A tyrosine near the C-terminus of the target, a DUF4268 domain-containing protein, was the lone aromatic residue in a site made up largely of aliphatic and acidic side chains. An 89-residue helical minibinder was modelled against this site. All structures and effects on binding described here were computed, not measured.

Target sequence: MYGKAEAAQLRQAFWTTFGQYMAPVPSAEGETINWINYRTGLKHVQLRMRTEGRRATIGLELVHPDADIRALHFEQLQALSNMLPPVPGQSWDWQPDAEENGQPMSRVQQQLDGVSPLNREDWPALISFFKPRLLALDEFWSQARYPLEDLM

Starting binder sequence: MTPMETVDAINDEHQQLVAEAKTTKAKVDILGELIDKLRAHKSKHEDEFPKADLLDAIRVLFLAAVQHFGYVKLYKEENGLPPNATDLN

Computed backbone of the complex, before any changes:
């Protein structure tokens, strides 16, 4: 079991490693981007890769503070769901009502259980989970962003 | 006129122009102008909309954007342009 400082260093090392792994990969639009600090271009839409405990998640998160506007944004995102590439073996989970650290949100995500960045033997599984899903979300967003630009 | 009545008037005018347009490129251009006008109007008058009207304005803008996206895709196919092309000339 790791102490707090060692655990923080291991988590940072994982994200640094994943970032280096992703650095040469072009976006769907053929550009070099910062995959770890992904910018959607819309104030109330964010792409997040998260690890907590023995769980990893990746998704698009709708964070508009007005719940009625956020629900409408979610309906509109879901109306474009045919643009979201499938990832073999798992369906995208569309959650109209979710919460992260007290922040209400809507999101579309996938989850992998039983993995932690604190276990280096899990890193290949984490990378294999994050990379194809990150690319799928980026491909989705490269097209879906344009009809959604005015929601902000 | 209310801010929402203005949204409806702008939309109705441009939808008529789209219906009359003879080419895909003309439809693309008209819808681009519609979106720009709706965005500007909503941004300028946002605090003047009752909540229900604001939600309706957002719906109108989304439908225009989806329509525009569809005609842009069609124009690219008609002209042999790649799906990610940003220059339609």
């Amino acid at each position: 079991m790791y102490g707090k400082a060692e655990a923080a260093q291991l988590r940072q090392a994982f994200w640094t490693t994943f970032g280096q792994y992703m650095a040469p990969v072009p976006s769907a639009e053929g550009e070099t981007i910062n995959w770890i600090n992904y910018r959607t271009g819309l104030k109330h839409v964010q792409l997040r890769m998260r690890t907590e405990g023995r769980r990893a998640t990746i998704g698009l998160e709708l964070v508009h503070p007005d719940a009625d506007i956020r629900a409408l944004h979610f309906e509109q995102l879901q109306a474009l769901s045919n643009m979201l590439p499938p990832v073999p073996g798992q369906s995208w989970d569309w959650q109209p009502d979710a919460e992260e650290n007290g922040q209400p949100m809507s999101r579309v995500q996938q989850q992998l259980d039983g993995v932690s960045p604190l276990n280096r033997e899990d890193w290949p599984a984490l990378i294999s989970f994050f990379k194809p899903r990150l690319l799928a979300l980026d491909e989705f967003w490269s097209q879906a962003r344009y009809p959604l630009e005015d929601l902000m | 006129m209310t801010p929402m009545e203005t949204v409806d008037a702008i939309n109705d005018e441009h939808q008529q122009l789209v219906a009359e347009a003879k080419t895909t490129k003309a439809k693309v251009d008209i819808l681009g102008e519609l979106i720009d006008k709706l965005r500007a109007h909503k941004s300028k008058h946002e605090d003047e909309f009752p909540k229900a009207d604001l939600l309706d304005a957002i719906r109108v803008l989304f439908l225009a954007a989806v329509q525009h996206f569809g005609y842009v895709k069609l124009y690219k196919e008609e002209n042999g342009l790649p799906p990610n092309a940003t220059d339609l000339n």

Each mutation was made in the binder and judged against the baseline, the best design up to that point.

## Design 1: L55S

L55S replaced a leucine in binder helix 3 that rested against target D68, I69 and L72. Predicted binding went down sharply, and the starting design remained the baseline. The mutant could not be placed reliably on the target. Small, polar serine probably removed a hydrophobic contact needed to seat the helix.

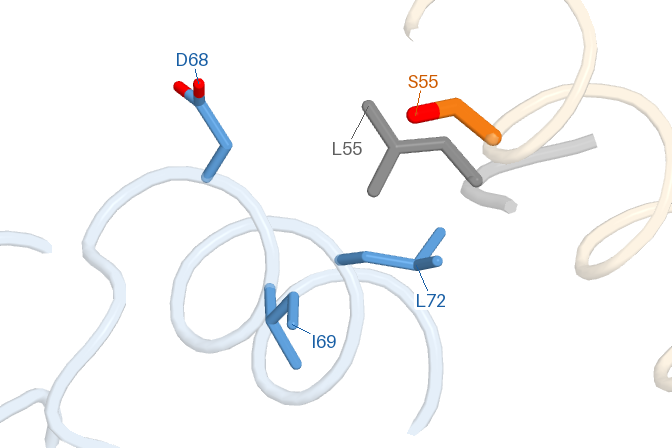
L55S beside target D68, I69 and L72, with the old side chain gray, the new one orange and target residues blue. In every panel, a dashed line is a polar contact in that particular model; the description keeps to bonds found in a majority of the models.

## Design 2: K51Y

K51Y changed a helix 3 lysine that formed salt bridges with target D66 and D68. Introducing it brought a large decline in predicted binding. Tyrosine offered only a hydrogen bond to target D66, and binder L55 lost contact with target D68 and I69. This acidic patch appeared to need a positive charge.

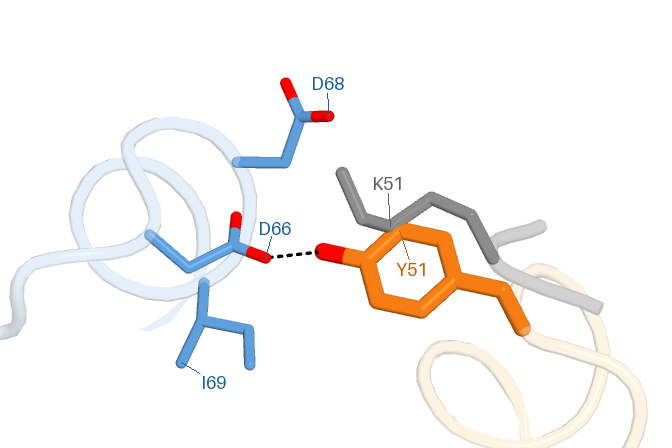
K51Y with target D66, D68 and I69.

## Design 3: F69D

F69D put an acid in place of a helix 3 phenylalanine that touched target M83, Q143 and P147. Carrying it, the binder was essentially unchanged in predicted binding, and the baseline stood. Aspartate lay against target Y146, while binder F62 picked up target P147. The aromatic ring apparently contributed little on balance.

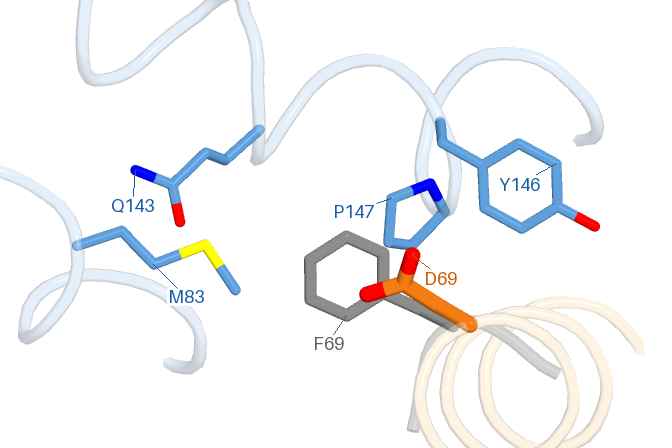
F69D with target M83, Q143, Y146 and P147.

## Design 4: R39M

R39M replaced a helix 2 arginine that lay against target D150 and paired with its charge. The sequence was predicted to bind about as tightly as the baseline and was not kept. Methionine preserved the packing, binder R59 gained a salt bridge to target E75, and binder L55 left target D68. The new charge pair may have offset the losses.

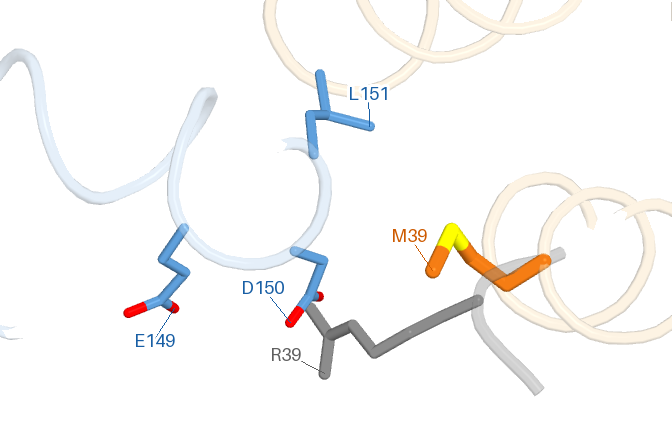
R39M with target E149, D150 and L151.

## Design 5: R59K

R59K altered a helix 3 arginine that leaned on target L72. The variant was expected to bind on par with the baseline, and arginine stayed. Lysine made the same contact, probably because it also carries a positive charge on a long aliphatic stem.

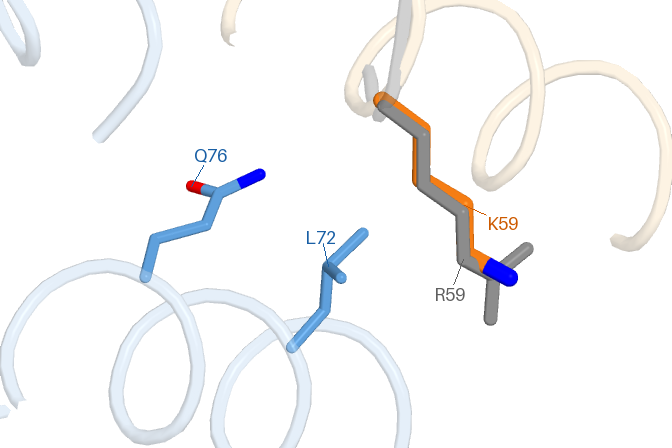
R59K with target L72 and Q76.

## Design 6: A65L

A65L enlarged a helix 3 alanine that touched target P147. Computed binding stayed about level, and the mutation was not retained. Leucine reached target Y146 as well, binder F62 and V66 met target P147, and binder R59 paired with target E75. Binder L55 and F69 both lost contacts, however, so the added bulk seemed only to redistribute the packing.

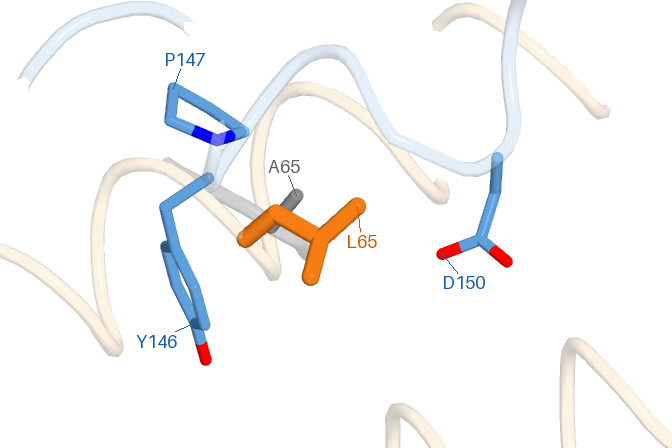
A65L with target Y146, P147 and D150.

## Design 7: L61I

L61I moved the branch point of a helix 3 side chain that contacted target D150. The result was an improvement in predicted binding, and this design became the baseline.

Isoleucine kept that contact, while binder L54 and I58 reached target M152 and binder R39 added a salt bridge to target E149. Binder L55 lost target I69, and binder F69 lost target P147. Branching nearer the backbone may have settled the binder against the target's C-terminal tail.

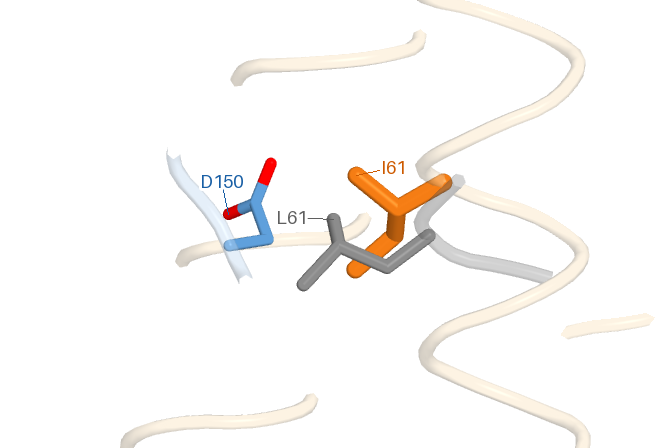
L61I with target D150.

## Design 8: R59M

R59M removed the charge from an arginine that, in the new baseline, touched target L72 and formed a salt bridge with target E75. With it, the binder was severely impaired in predicted binding. Methionine lay against target L72, Q76 and E75 but could not form the bridge, and the contacts with target M152 disappeared. Given the earlier tolerance of lysine, positive charge was probably the important feature.

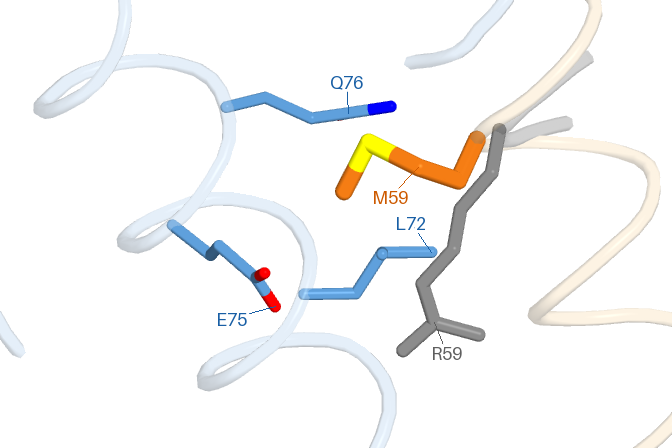
R59M with target L72, E75 and Q76.

## Design 9: R39Y

R39Y replaced the arginine that now bridged target E149 and D150. This sequence was predicted to bind more loosely than the baseline. Tyrosine touched target D150 without either salt bridge, and helix 3 packing moved from target M152 toward L151. Since uncharged methionine had been tolerated earlier, the cost may have come from the ring's shape, or from arginine mattering more once it also engaged target E149.

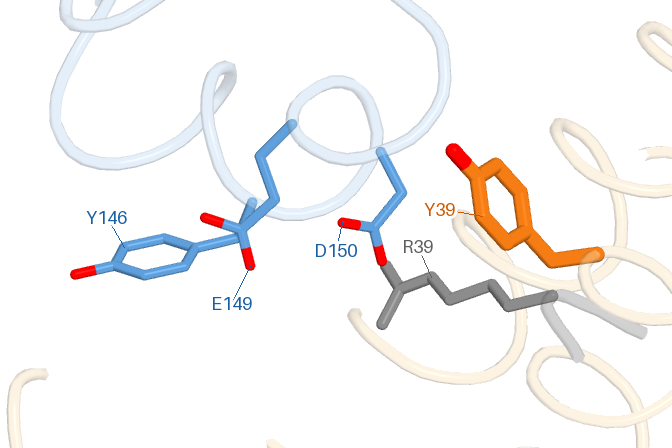
R39Y with target Y146, E149 and D150.

## Design 10: F62M

F62M changed a helix 3 phenylalanine nestled among target Q76, A79, L80, P147 and L148. The variant was expected to bind far more weakly than the baseline. The binder shifted, leaving methionine against target L72, Q76 and L151 and breaking its links to target E149 and M152. A flexible chain apparently could not fill the pocket as the flat ring had.

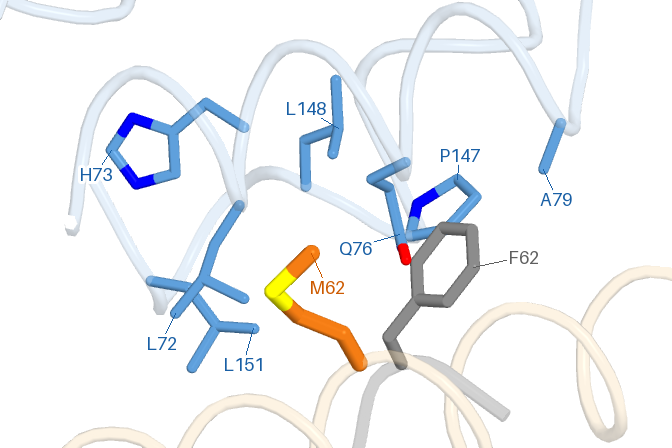
F62M with target L72, Q76, A79, P147, L148 and L151.

## Design 11: I61V

I61V trimmed one carbon from the isoleucine that touched target D150. Predicted binding fell, so isoleucine was kept. Valine made no lasting target contact, and both the packing against target M152 and the salt bridge to target E75 were lost. Valine shares isoleucine's branching, which suggested that this position needed reach as well as shape.

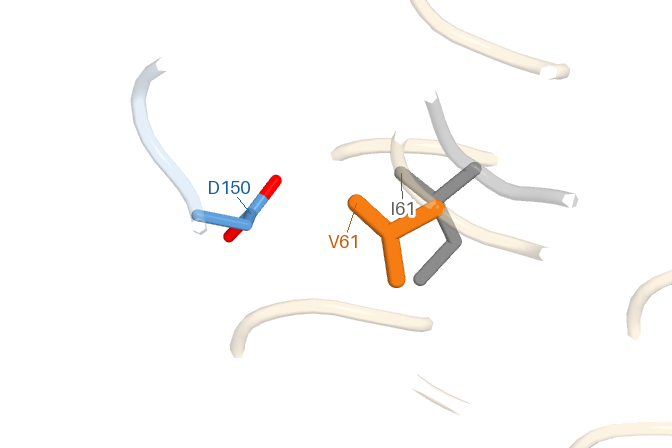
I61V with target D150.

## Design 12: Q16G

Q16G removed a helix 1 side chain that had no persistent contact with the target. Introducing it gave no appreciable shift in computed binding, and the baseline stood. Glycine likewise stayed clear of the target, consistent with a position outside the interface.

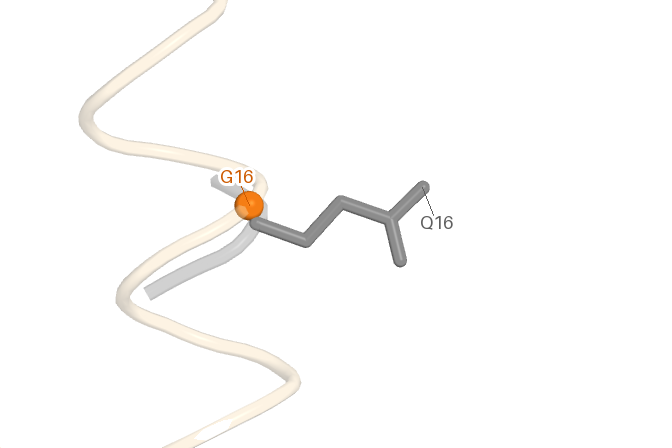
Q16G, with no target residue near enough to be drawn.

## Design 13: I58Y

I58Y placed an aromatic ring where a helix 3 isoleucine contacted target L72 and M152. Carrying it, the binder was impaired in predicted binding relative to the baseline. Tyrosine kept target L72 and met D150, but neither it nor binder L54 reached target M152. The larger ring may have crowded the target's tail.

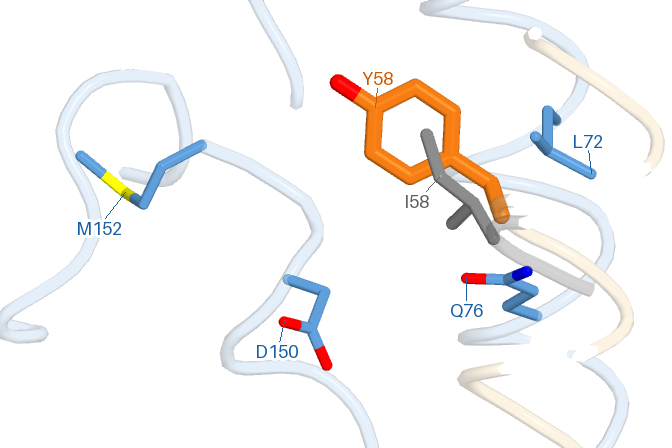
I58Y with target L72, Q76, D150 and M152.

## Design 14: F69L

F69L replaced the phenylalanine that by then lay against target M83, Q143 and Y146. The sequence was predicted to bind more tightly and became the baseline, now L61I+F69L. Leucine exchanged those partners for target P147. A compact hydrophobic side chain probably suited the proline ring better than either bulky phenylalanine or charged aspartate.

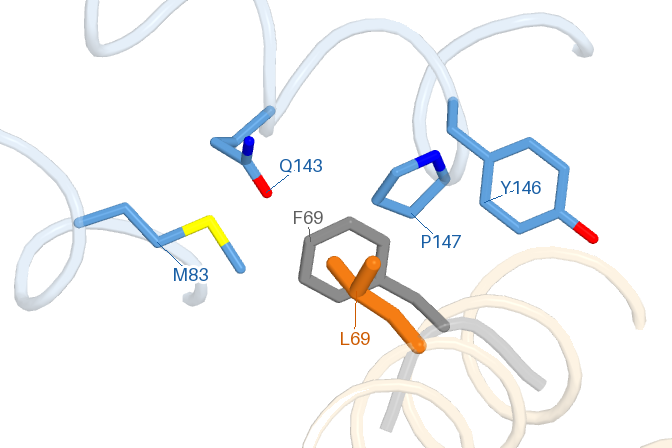
F69L with target M83, Q143, Y146 and P147.

## Design 15: R39H

R39H changed an arginine that now donated a hydrogen bond to the backbone of target Y146, besides bridging target E149 and D150. The variant was expected to show weaker binding than the baseline. Histidine touched and hydrogen-bonded only target D150. Binder K42 formed a salt bridge with that aspartate, but the contacts with target M152 were lost. Like tyrosine, histidine probably lacked the flexible reach and charge to maintain arginine's network.

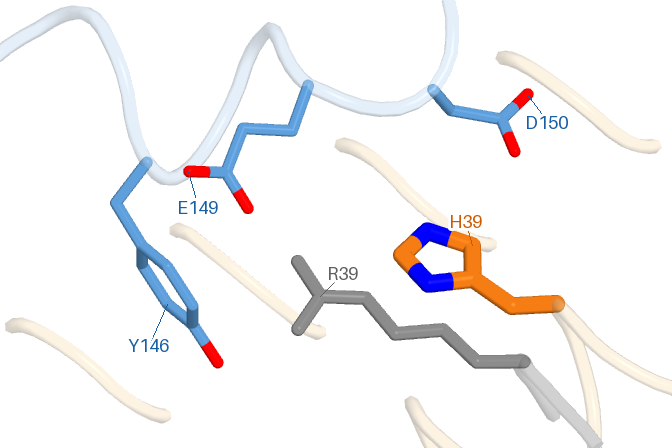
R39H with target Y146, E149 and D150.

## Design 16: F62A

F62A removed the ring that sat among target Q76, A79, L80, P147 and L148. Modelled binding dropped steeply, and phenylalanine was retained. Alanine reached only target Q76, and a new contact between binder V66 and target L80 did not compensate. Together with F62M, this pointed to the ring as an anchor of the interface.

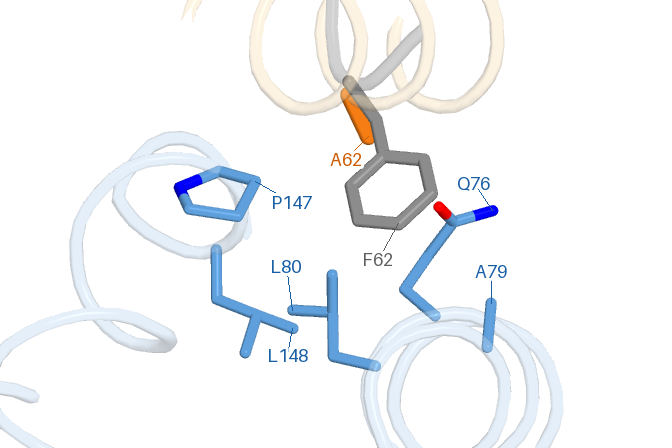
F62A with target Q76, A79, L80, P147 and L148.

## Design 17: I35V

I35V shortened a helix 2 isoleucine that only grazed target Y146. Introducing it improved predicted binding, and the mutation was kept. Valine made firmer contact with target Y146, and binder R39 added packing against target E149. The smaller side chain may have let helix 2 sit closer, although the contacts alone did not establish this.

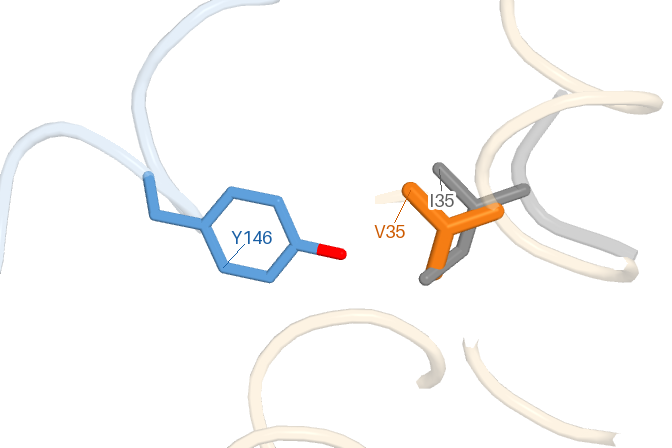
I35V with target Y146.

## Final design and target preferences

The best design carried I35V+L61I+F69L. It was predicted to bind far better than the starting design, and its interface was modelled with confidence.

Final binder sequence: MTPMETVDAINDEHQQLVAEAKTTKAKVDILGELVDKLRAHKSKHEDEFPKADLLDAIRVIFLAAVQHLGYVKLYKEENGLPPNATDLN

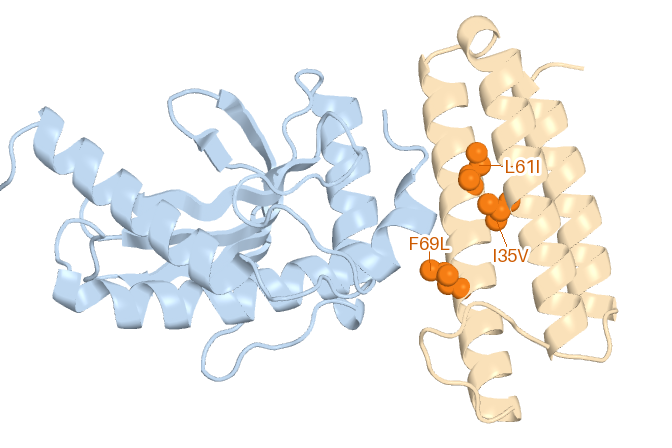
The whole final complex, with the target pale blue, the binder pale orange and side chains that differ from the start as orange spheres.

The predictions favored a hydrophobic face on binder helix 3, with phenylalanine at position 62 in the pocket around target L80 and L148, and leucine at 55 against target L72. Isoleucines at binder positions 58 and 61 suited the target's tail around D150 and M152. Beside target Y146 and P147, compact aliphatic residues did best, namely valine at binder position 35 and leucine at 69.

Around this face, the predictions favored positive charges opposite the target's acids: lysine at binder position 51 for target D66 and D68, arginine at 39 for target E149 and D150, and arginine at 59 for target E75. Lysine also served at 59 in the starting design.

The predictions argued against removing the ring at binder position 62, placing a small polar residue at 55, or losing the charge at 51 or 59, all of which carried large penalties. Rings at 39 or 58 and a shorter side chain at 61 were also unfavorable, while added bulk at 65 brought no predicted gain.